# Side-chain substitutions in a nanobody against a bacterial tRNA deacylase

The target was Cys-tRNA(Pro)/Cys-tRNA(Cys) deacylase from Bacillales.

Target sequence: MMKTNAMRLLEQHQVEYQILTFTYDETDLEAAQAAKEVGLPPSRVFKTLVLNGDKTGIVLASLPADCDLNLKALARASGNKKVELLPVKEIPKVTGYVREGVSPVGMKKNYPFYIDHRVTKEEKVAVSGGKRGVLMMLGSRDLIKITNAVLADLCHTDRTRS

Starting nanobody, numbered sequentially along the chain: DVQLVESGGGLVQAGGSLRLSCAASGFTFSDYMMNWGRQAPGKGREWVSFINYDGDITAYASSVKGRFTISRDNAKNTLYLQMNNLKPEDTALYYCAKVSPGKKRYRISWGQGTQVTVSS

This is the structural model for those sequences.
Amino acid sequence: MMKTNAMRLLEQHQVEYQILTFTYDETDLEAAQAAKEVGLPPSRVFKTLVLNGDKTGIVLASLPADCDLNLKALARASGNKKVELLPVKEIPKVTGYVREGVSPVGMKKNYPFYIDHRVTKEEKVAVSGGKRGVLMMLGSRDLIKITNAVLADLCHTDRTRS
Amino acid sequence: DVQLVESGGGLVQAGGSLRLSCAASGFTFSDYMMNWGRQAPGKGREWVSFINYDGDITAYASSVKGRFTISRDNAKNTLYLQMNNLKPEDTALYYCAKVSPGKKRYRISWGQGTQVTVSS
Repeated sequence: MMKTNAMRLLEQHQVEYQILTFTYDETDLEAAQAAKEVGLPPSRVFKTLVLNGDKTGIVLASLPADCDLNLKALARASGNKKVELLPVKEIPKVTGYVREGVSPVGMKKNYPFYIDHRVTKEEKVAVSGGKRGVLMMLGSRDLIKITNAVLADLCHTDRTRS
Repeated sequence: DVQLVESGGGLVQAGGSLRLSCAASGFTFSDYMMNWGRQAPGKGREWVSFINYDGDITAYASSVKGRFTISRDNAKNTLYLQMNNLKPEDTALYYCAKVSPGKKRYRISWGQGTQVTVSS
């Protein structure tokens, strides 16, 4: 398998990681489906979204596959009035990754990166490996450190959980 | 000017407790999520704990979970870390941190820290 920028960066920093591969349907590329295919709870798979903030520009957000991004929470955490998803066609230019393989690791530029605090509930989490059908499982502490992530509360609260 | 002043460190025997404080000024404290970090001698900085704006959400490094409690008093612009059942491996310079948003990268503000030394 050809190594991605994400894999190369982890190896350069001597960060241990495990590759998880899965067969994907191009009509269902959601992170929750990827979690199912690799046999992980969706709470341990973190999806990465690319957004544009009205004051700070590009902002990255990672959160569990089983939750939805709270745009107002991200705007507050990132110092913006409003954030909106980057158009899919812009993602490769901004990130250096194909649109269905955005990894928080190994982007060509450093962007402000916010990660949902639930990452600390797991010793290891999976993120995109920078390629369709590939996840990387790595230590949550290593992920936070190598990405310089800022912890935040990014998920919508589910009122039915108590 | 952002100022973060940590206090409450000291020498304590293993199993003991300390309460750290971080006095914040130069910004609207309640508008920011806050963190504690530490740096042991000869090692890199280590994240310890996180607290949301109102204190309603907290998170901890696995090495301190169940022993440390982060809290904040927004009326007093003060962040706290209650440290119980201290171990020699908790010996470090402890600092609070504020992250400010930015275009290319955020800025991290932290104080000079307060020393915690845990003897066996």

All structures were predicted, and each gain or loss in binding was computed rather than measured.

## 1. K104G

Predicted binding was stronger for K104G than for its parent, the starting nanobody. Lys104, in the binder's CDR3, had only grazed target residues Asn110, Tyr111 and Pro112. Glycine stayed just as peripheral, also brushing the target's Thr56, while binder Phe50 lost contact with target His117. These contacts do not explain the gain, though glycine's flexibility may have eased the loop into place. This mutant became the parent.

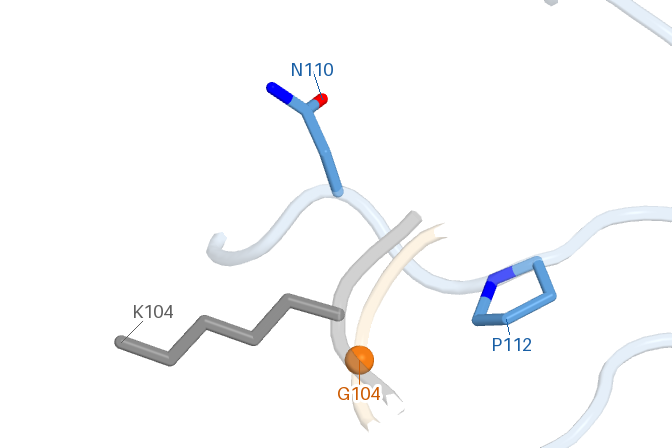
K104G near target Asn110 and Pro112, with the old side chain in gray, the new residue in orange and target residues in blue. These views use one predicted model apiece and draw its polar contacts as dashes; the discussion ignores those that don't recur across predictions.

## 2. P101I/K103Y

Set against the parent, P101I/K103Y was predicted to bind far less well. In CDR3, Pro101 had rested on target Ser78 and Gly79, where a helix gives way to a loop, and binder Lys103 had lain against target Thr56. The mutant could not be placed reliably on the target. Lost proline rigidity or added bulk could be responsible, but the two substitutions were not separated.

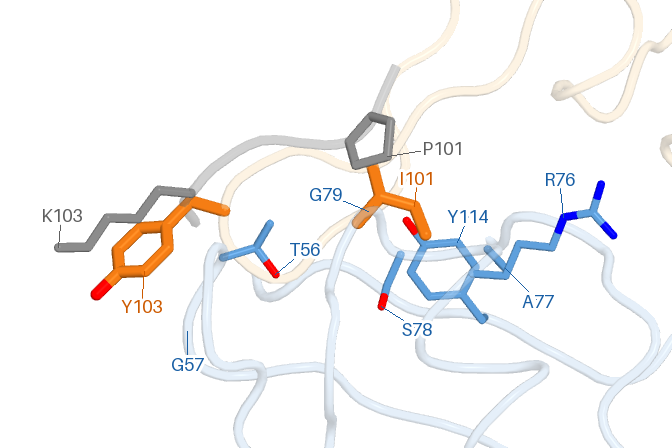
P101I/K103Y overlaid on the parent's pose, with target Thr56, Gly57, Arg76 to Gly79 and Tyr114.

## 3. Y53D/R105Y

The modelled grip of Y53D/R105Y loosened sharply, and no dependable complex emerged. Tyr53 in CDR2 had leaned on target Arg76 and hydrogen-bonded to the backbone of neighboring Ala77, whereas Arg105 in CDR3 had only skimmed target Pro112. Trading a broad ring for a short, charged aspartate looks the likelier cause, though either substitution could have contributed.

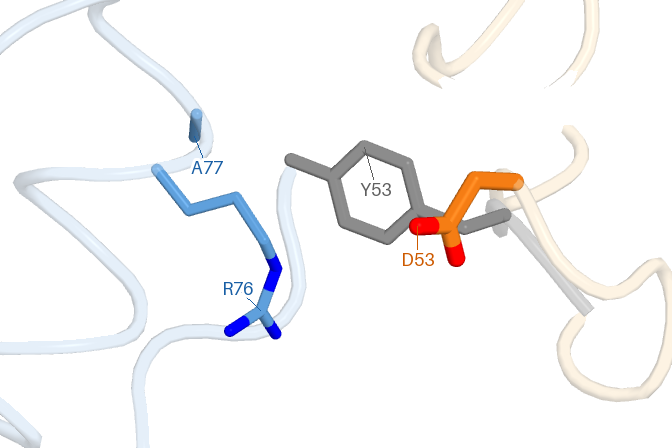
Y53D beside target Arg76 and Ala77.

## 4. F50L

With F50L, predicted affinity fell steeply. Phe50 in CDR2 had covered Leu151 and Ala152 on a target strand, and with leucine the binding geometry became uncertain. Leucine is also hydrophobic, so the result suggests that this spot needs the reach or flat face of a ring as well.

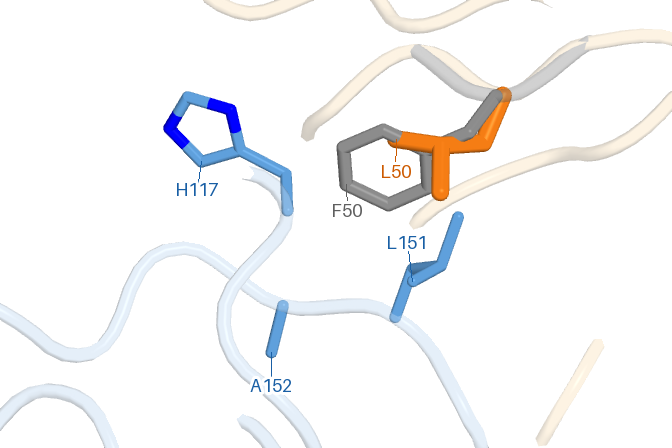
F50L superimposed on the parent's pose, near target His117, Leu151 and Ala152.

## 5. Y53E

Computed binding was much weaker for Y53E than for the parent. A glutamate might seem a natural partner for the target's Arg76, but no convincing bound arrangement was found. The tyrosine ring's packing against that arginine was probably worth more than an opposite charge, especially at a surface where water competes for charged groups.

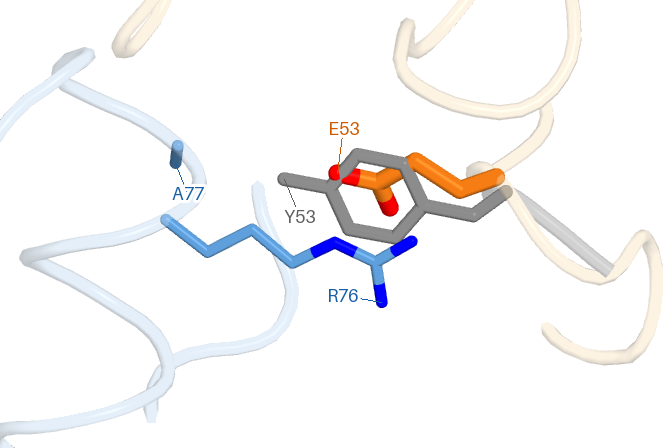
Y53E laid over the parent's pose, beside target Arg76 and Ala77.

## 6. I57R/R105W

Compared with the parent, I57R/R105W was far inferior in predicted binding. Ile57 in CDR2 had nestled against target His117 and Asp153, while binder Arg105 had sat at the fringe, near target Pro112. The mutant's contacts could not be assigned with confidence. Arginine may have spoiled isoleucine's compact fit, or tryptophan may have been too bulky for its place in CDR3.

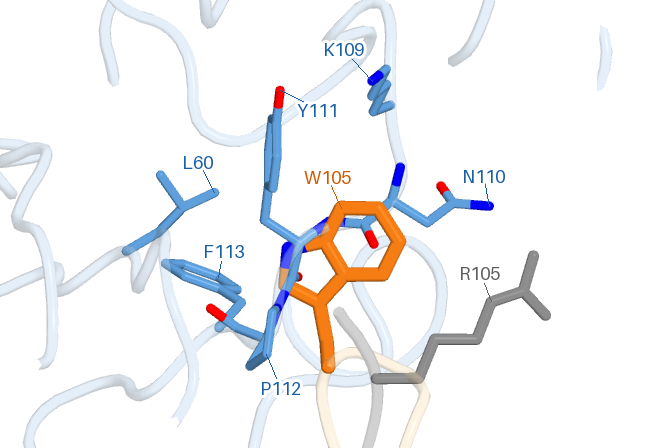
R105W on the parent's pose, with target Leu60 and Lys109 to Phe113.

## 7. N52D/Y106L

The predicted hold of N52D/Y106L on the target slackened greatly, leaving no trustworthy pose. Tyr106 in CDR3 had packed against target Pro112 and Val150 and hydrogen-bonded to the backbone of target Asn148. Leucine changed that shape and removed the hydroxyl. Meanwhile, Asn52 in CDR2 had lightly touched target Asp153, so an aspartate there could have brought like charges together. Either effect might account for the loss.

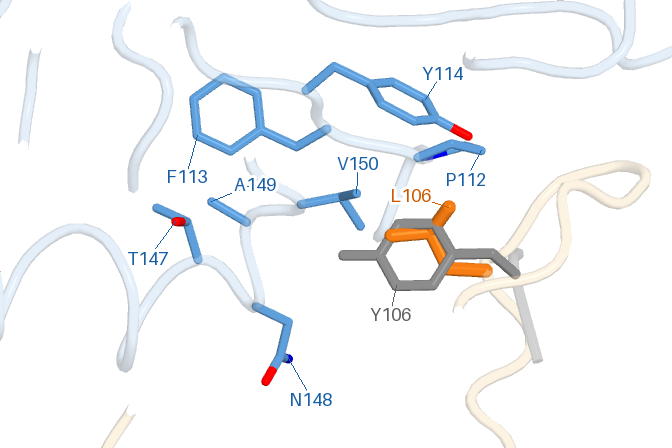
Y106L among target Pro112 to Tyr114 and Thr147 to Val150.

## 8. Y53R/Y106I

With Y53R/Y106I, computed affinity dropped a long way, and the binder had no well-defined placement. Both tyrosine rings were gone, one from the target's Arg76 and the other from its Pro112 and Val150. The new arginine may also have been repelled by Arg76, although its effect cannot be disentangled from the isoleucine's.

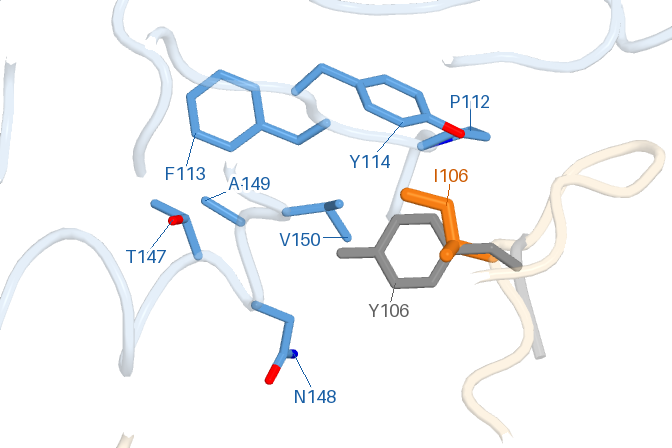
Y106I with target Pro112 to Tyr114 and Thr147 to Val150.

## 9. M33Q

Predicted binding strength was lower for M33Q than for the parent. Met33 in CDR1 had bridged target Ala77 and Ala152, on a helix and a strand respectively. Glutamine kept the Ala152 contact and added a hydrogen bond to the backbone of target Leu151, but let go of Ala77. Elsewhere, binder Phe50 regained target His117, and binder Ile57 lost target Asp153. The new hydrogen bond apparently did not repay the lost nonpolar packing.

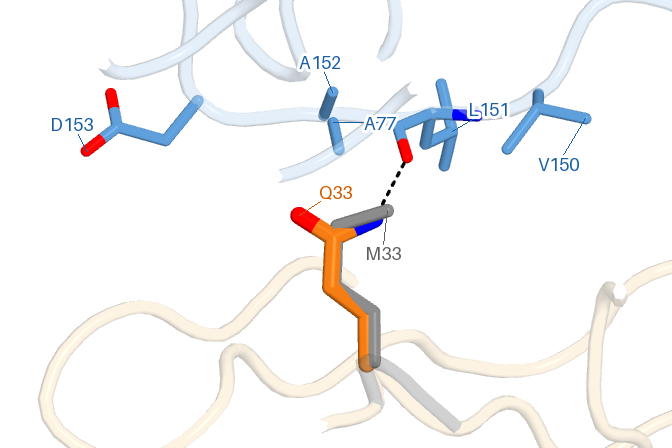
M33Q next to target Ala77 and Val150 to Asp153.

## 10. Y53Q

Judged against the parent, Y53Q was predicted to bind much more poorly, with no reliable docking arrangement. Glutamine is neutral and can donate a hydrogen bond, as tyrosine had to the backbone of target Ala77. Charge alone therefore seems unlikely to explain the earlier losses at this position, which all shared the removal of the ring from target Arg76.

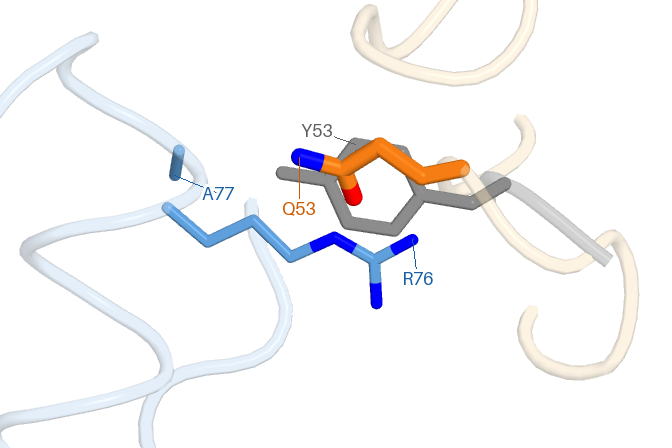
Y53Q alongside target Arg76 and Ala77.

## 11. P101I/Y106F

The computed grip of P101I/Y106F weakened drastically, and its position on the target was unresolved. Phenylalanine preserved the ring of binder Tyr106 but lacked its hydroxyl, while isoleucine replaced the proline that had met target Ser78 and Gly79. Both mutants containing P101I had now fared badly, which casts suspicion on it, although it was not tested alone.

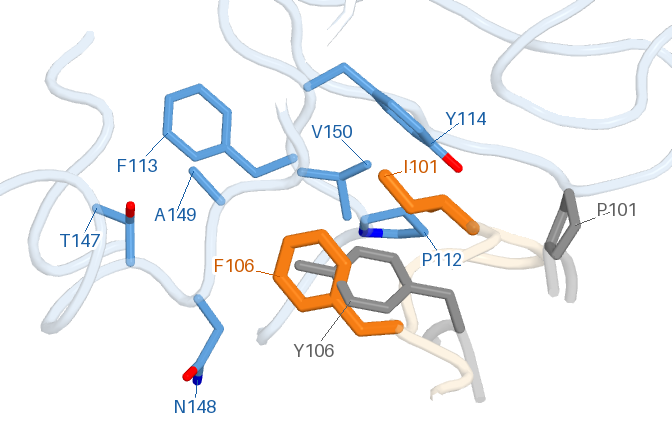
P101I/Y106F overlaid on the parent's pose, with target Pro112 to Tyr114 and Thr147 to Val150.

## 12. Y53F/K103P

With Y53F/K103P, predicted affinity rose. Binder Phe53 gave up the hydrogen bond to the backbone of target Ala77 and instead packed against both that alanine and Arg76. In CDR3, Pro103 only brushed target Lys55 and Thr56, whereas lysine had rested firmly on Thr56.

The ring may have fitted the helix better without its hydroxyl, or proline may have stiffened the loop in a useful shape. Neither substitution can take sole credit, and both joined K104G in the new parent.

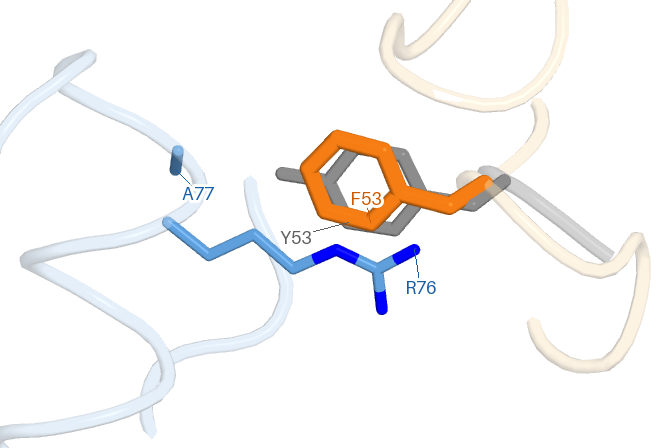
Y53F beside target Arg76 and Ala77.

## 13. M33Q

Modelled binding was weaker for M33Q than for the updated parent. As before, glutamine hydrogen-bonded to the backbone of target Leu151 and stayed against Ala152, but lost methionine's contact with target Ala77. This time no contacts shifted elsewhere, strengthening the inference that the space between these alanines suits a nonpolar side chain.

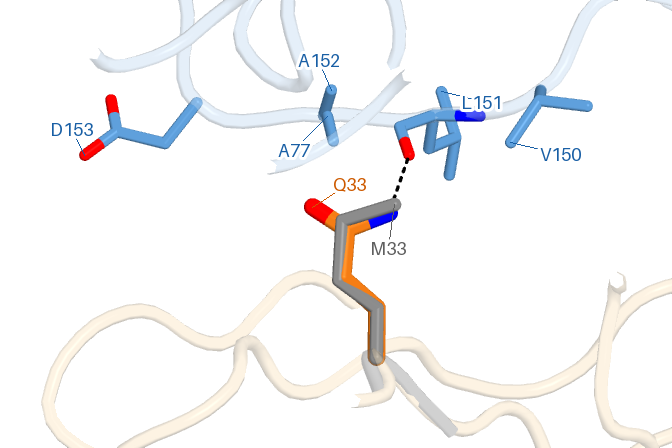
M33Q with target Ala77 and Val150 to Asp153.

## 14. Y106P

Set against the parent, Y106P showed superior predicted binding. Proline retained tyrosine's packing against target Pro112 and Val150 while dropping the hydrogen bond to the backbone of target Asn148. Nearby, binder Pro103 settled onto target Thr56, and binder Arg105 came to rest against Asn148.

Proline restricts the backbone, so it may have shaped CDR3 to bring these neighbors closer. Evidently this position required neither an aromatic ring nor a hydroxyl. Y106P was carried forward.

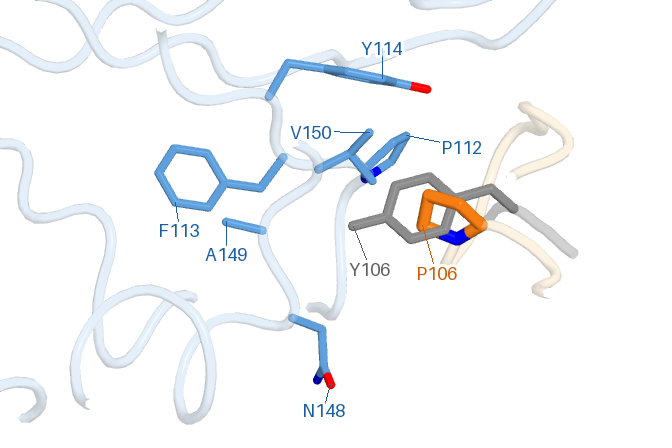
Y106P among target Pro112 to Tyr114 and Asn148 to Val150.

## 15. F53Q/D54E

The predicted grip of F53Q/D54E loosened greatly. In CDR2, Glu54 maintained the salt bridge that Asp54 had made with target Arg76. Binder Gln53 also still touched that arginine, but lacked phenylalanine's contact with target Ala77. Given the Y53Q result, the missing ring is the more plausible cause, although a cost from the longer acid cannot be excluded.

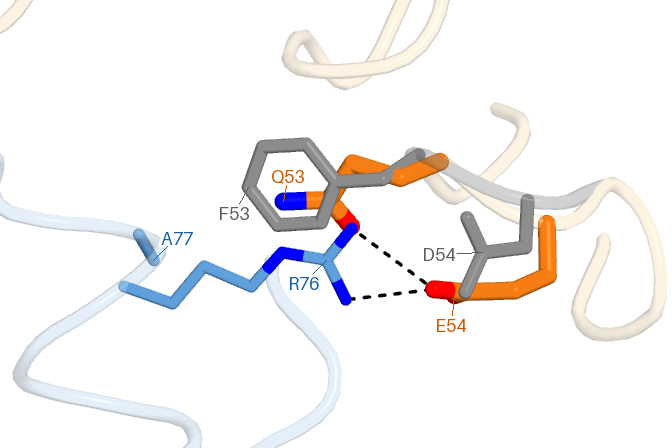
F53Q/D54E near target Arg76 and Ala77.

## 16. F50Q

With F50Q, computed affinity plunged. In this parent, the binder's Phe50 had spanned target His117, Leu151 and Ala152, and the mutant yielded no credible complex. A flexible polar amide is presumably a poor cover for this largely nonpolar patch, and like leucine it lacks the ring's broad face.

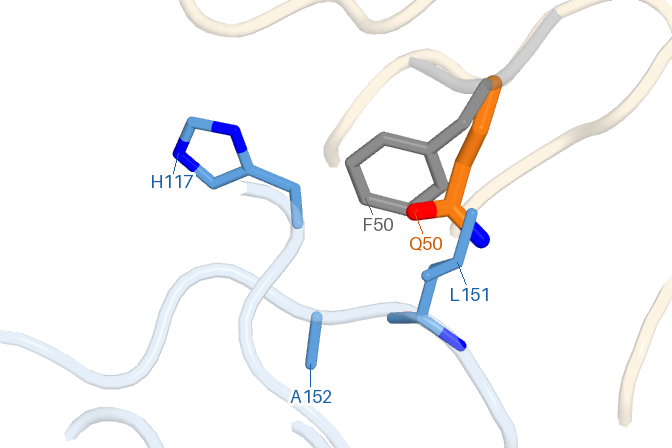
F50Q placed on the parent's pose, with target His117, Leu151 and Ala152.

## 17. F53M

Binding was predicted to be far weaker for F53M than for the parent. Methionine still lay against target Arg76 but no longer packed against Ala77. Because it is hydrophobic and similar in size to phenylalanine, this single substitution suggests that aromatic shape mattered here, beyond simple greasiness.

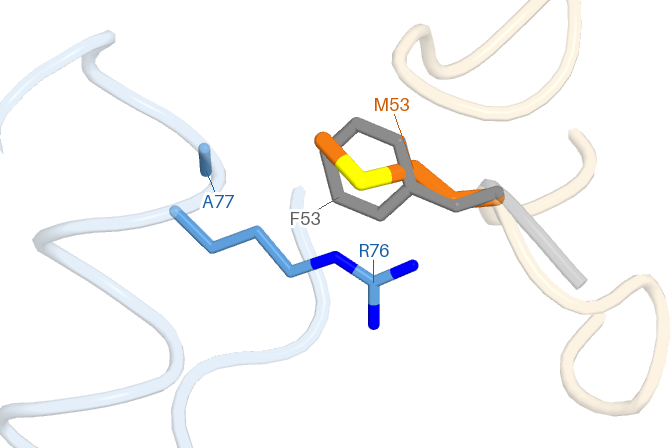
F53M next to target Arg76 and Ala77.

## 18. F50M/A59N

Compared with the parent, F50M/A59N was greatly inferior in modelled binding and could not be positioned with confidence. Methionine replaced the ring that had covered target His117, Leu151 and Ala152. Ala59 in CDR2 had made only glancing contact with target His117 and Thr120. The result matched the other losses of binder Phe50, though the larger asparagine may have added crowding.

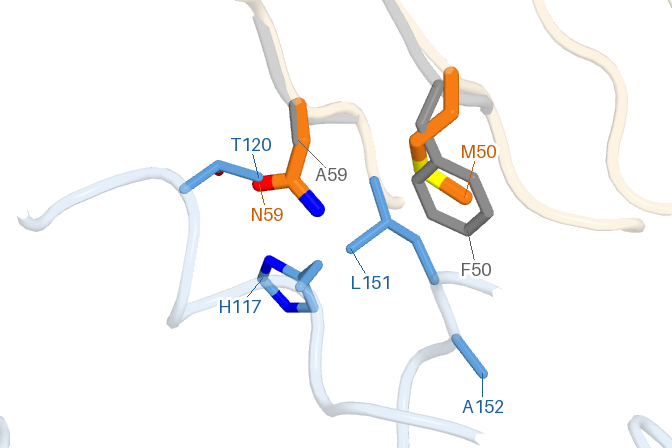
F50M/A59N superimposed on the parent's pose, with target His117, Thr120, Leu151 and Ala152.

## The final design

The best design overall was mutant 14, carrying Y53F/K103P/K104G/Y106P. It was predicted to bind far better than the starting nanobody, with a confidently modelled interface.

Final sequence: DVQLVESGGGLVQAGGSLRLSCAASGFTFSDYMMNWGRQAPGKGREWVSFINFDGDITAYASSVKGRFTISRDNAKNTLYLQMNNLKPEDTALYYCAKVSPGPGRPRISWGQGTQVTVSS

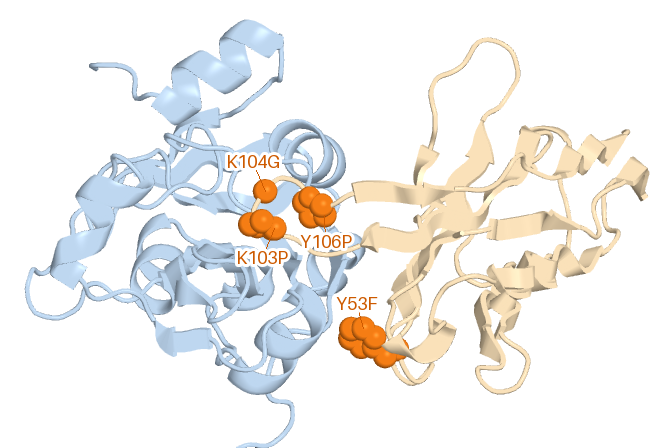
The whole final complex, with the target in pale blue, the binder in pale orange and the side chains that differ from the start as orange spheres.

## What this target wants from a binder

The predictions favored aromatic rings in CDR2: Phe50 over target His117, Leu151 and Ala152, and Phe53 against the target helix at Arg76 and Ala77. Tyrosine also served at position 53. In CDR1, they preferred nonpolar Met33 to glutamine between target Ala77 and Ala152.

In CDR3, they favored glycine at 104 and proline at 106, the latter against target Pro112 and Val150, which suggests that loop shape counted for more than side-chain size. Binder Pro101, on target Ser78 and Gly79, and binder Pro103, on target Thr56, fit that picture, but these positions were only changed in double mutants.

Other binder residues completed the interface without being tested individually. Asp54 formed a salt bridge with target Arg76, Ile57 met target His117 and Asp153, and Arg105 hydrogen-bonded to target Asn110. Framework Trp47 covered target Thr120 and Leu151, and binder Val99 touched target Val150.

Above all, the predictions argued against non-aromatic residues at binder positions 50 and 53, even hydrophobic ones, and against trading packing for a hoped-for charge pair or hydrogen bond. Designs improved while losing hydrogen bonds at positions 53 and 106, where the packing was preserved, and worsened while gaining one at position 33, where some of it was lost.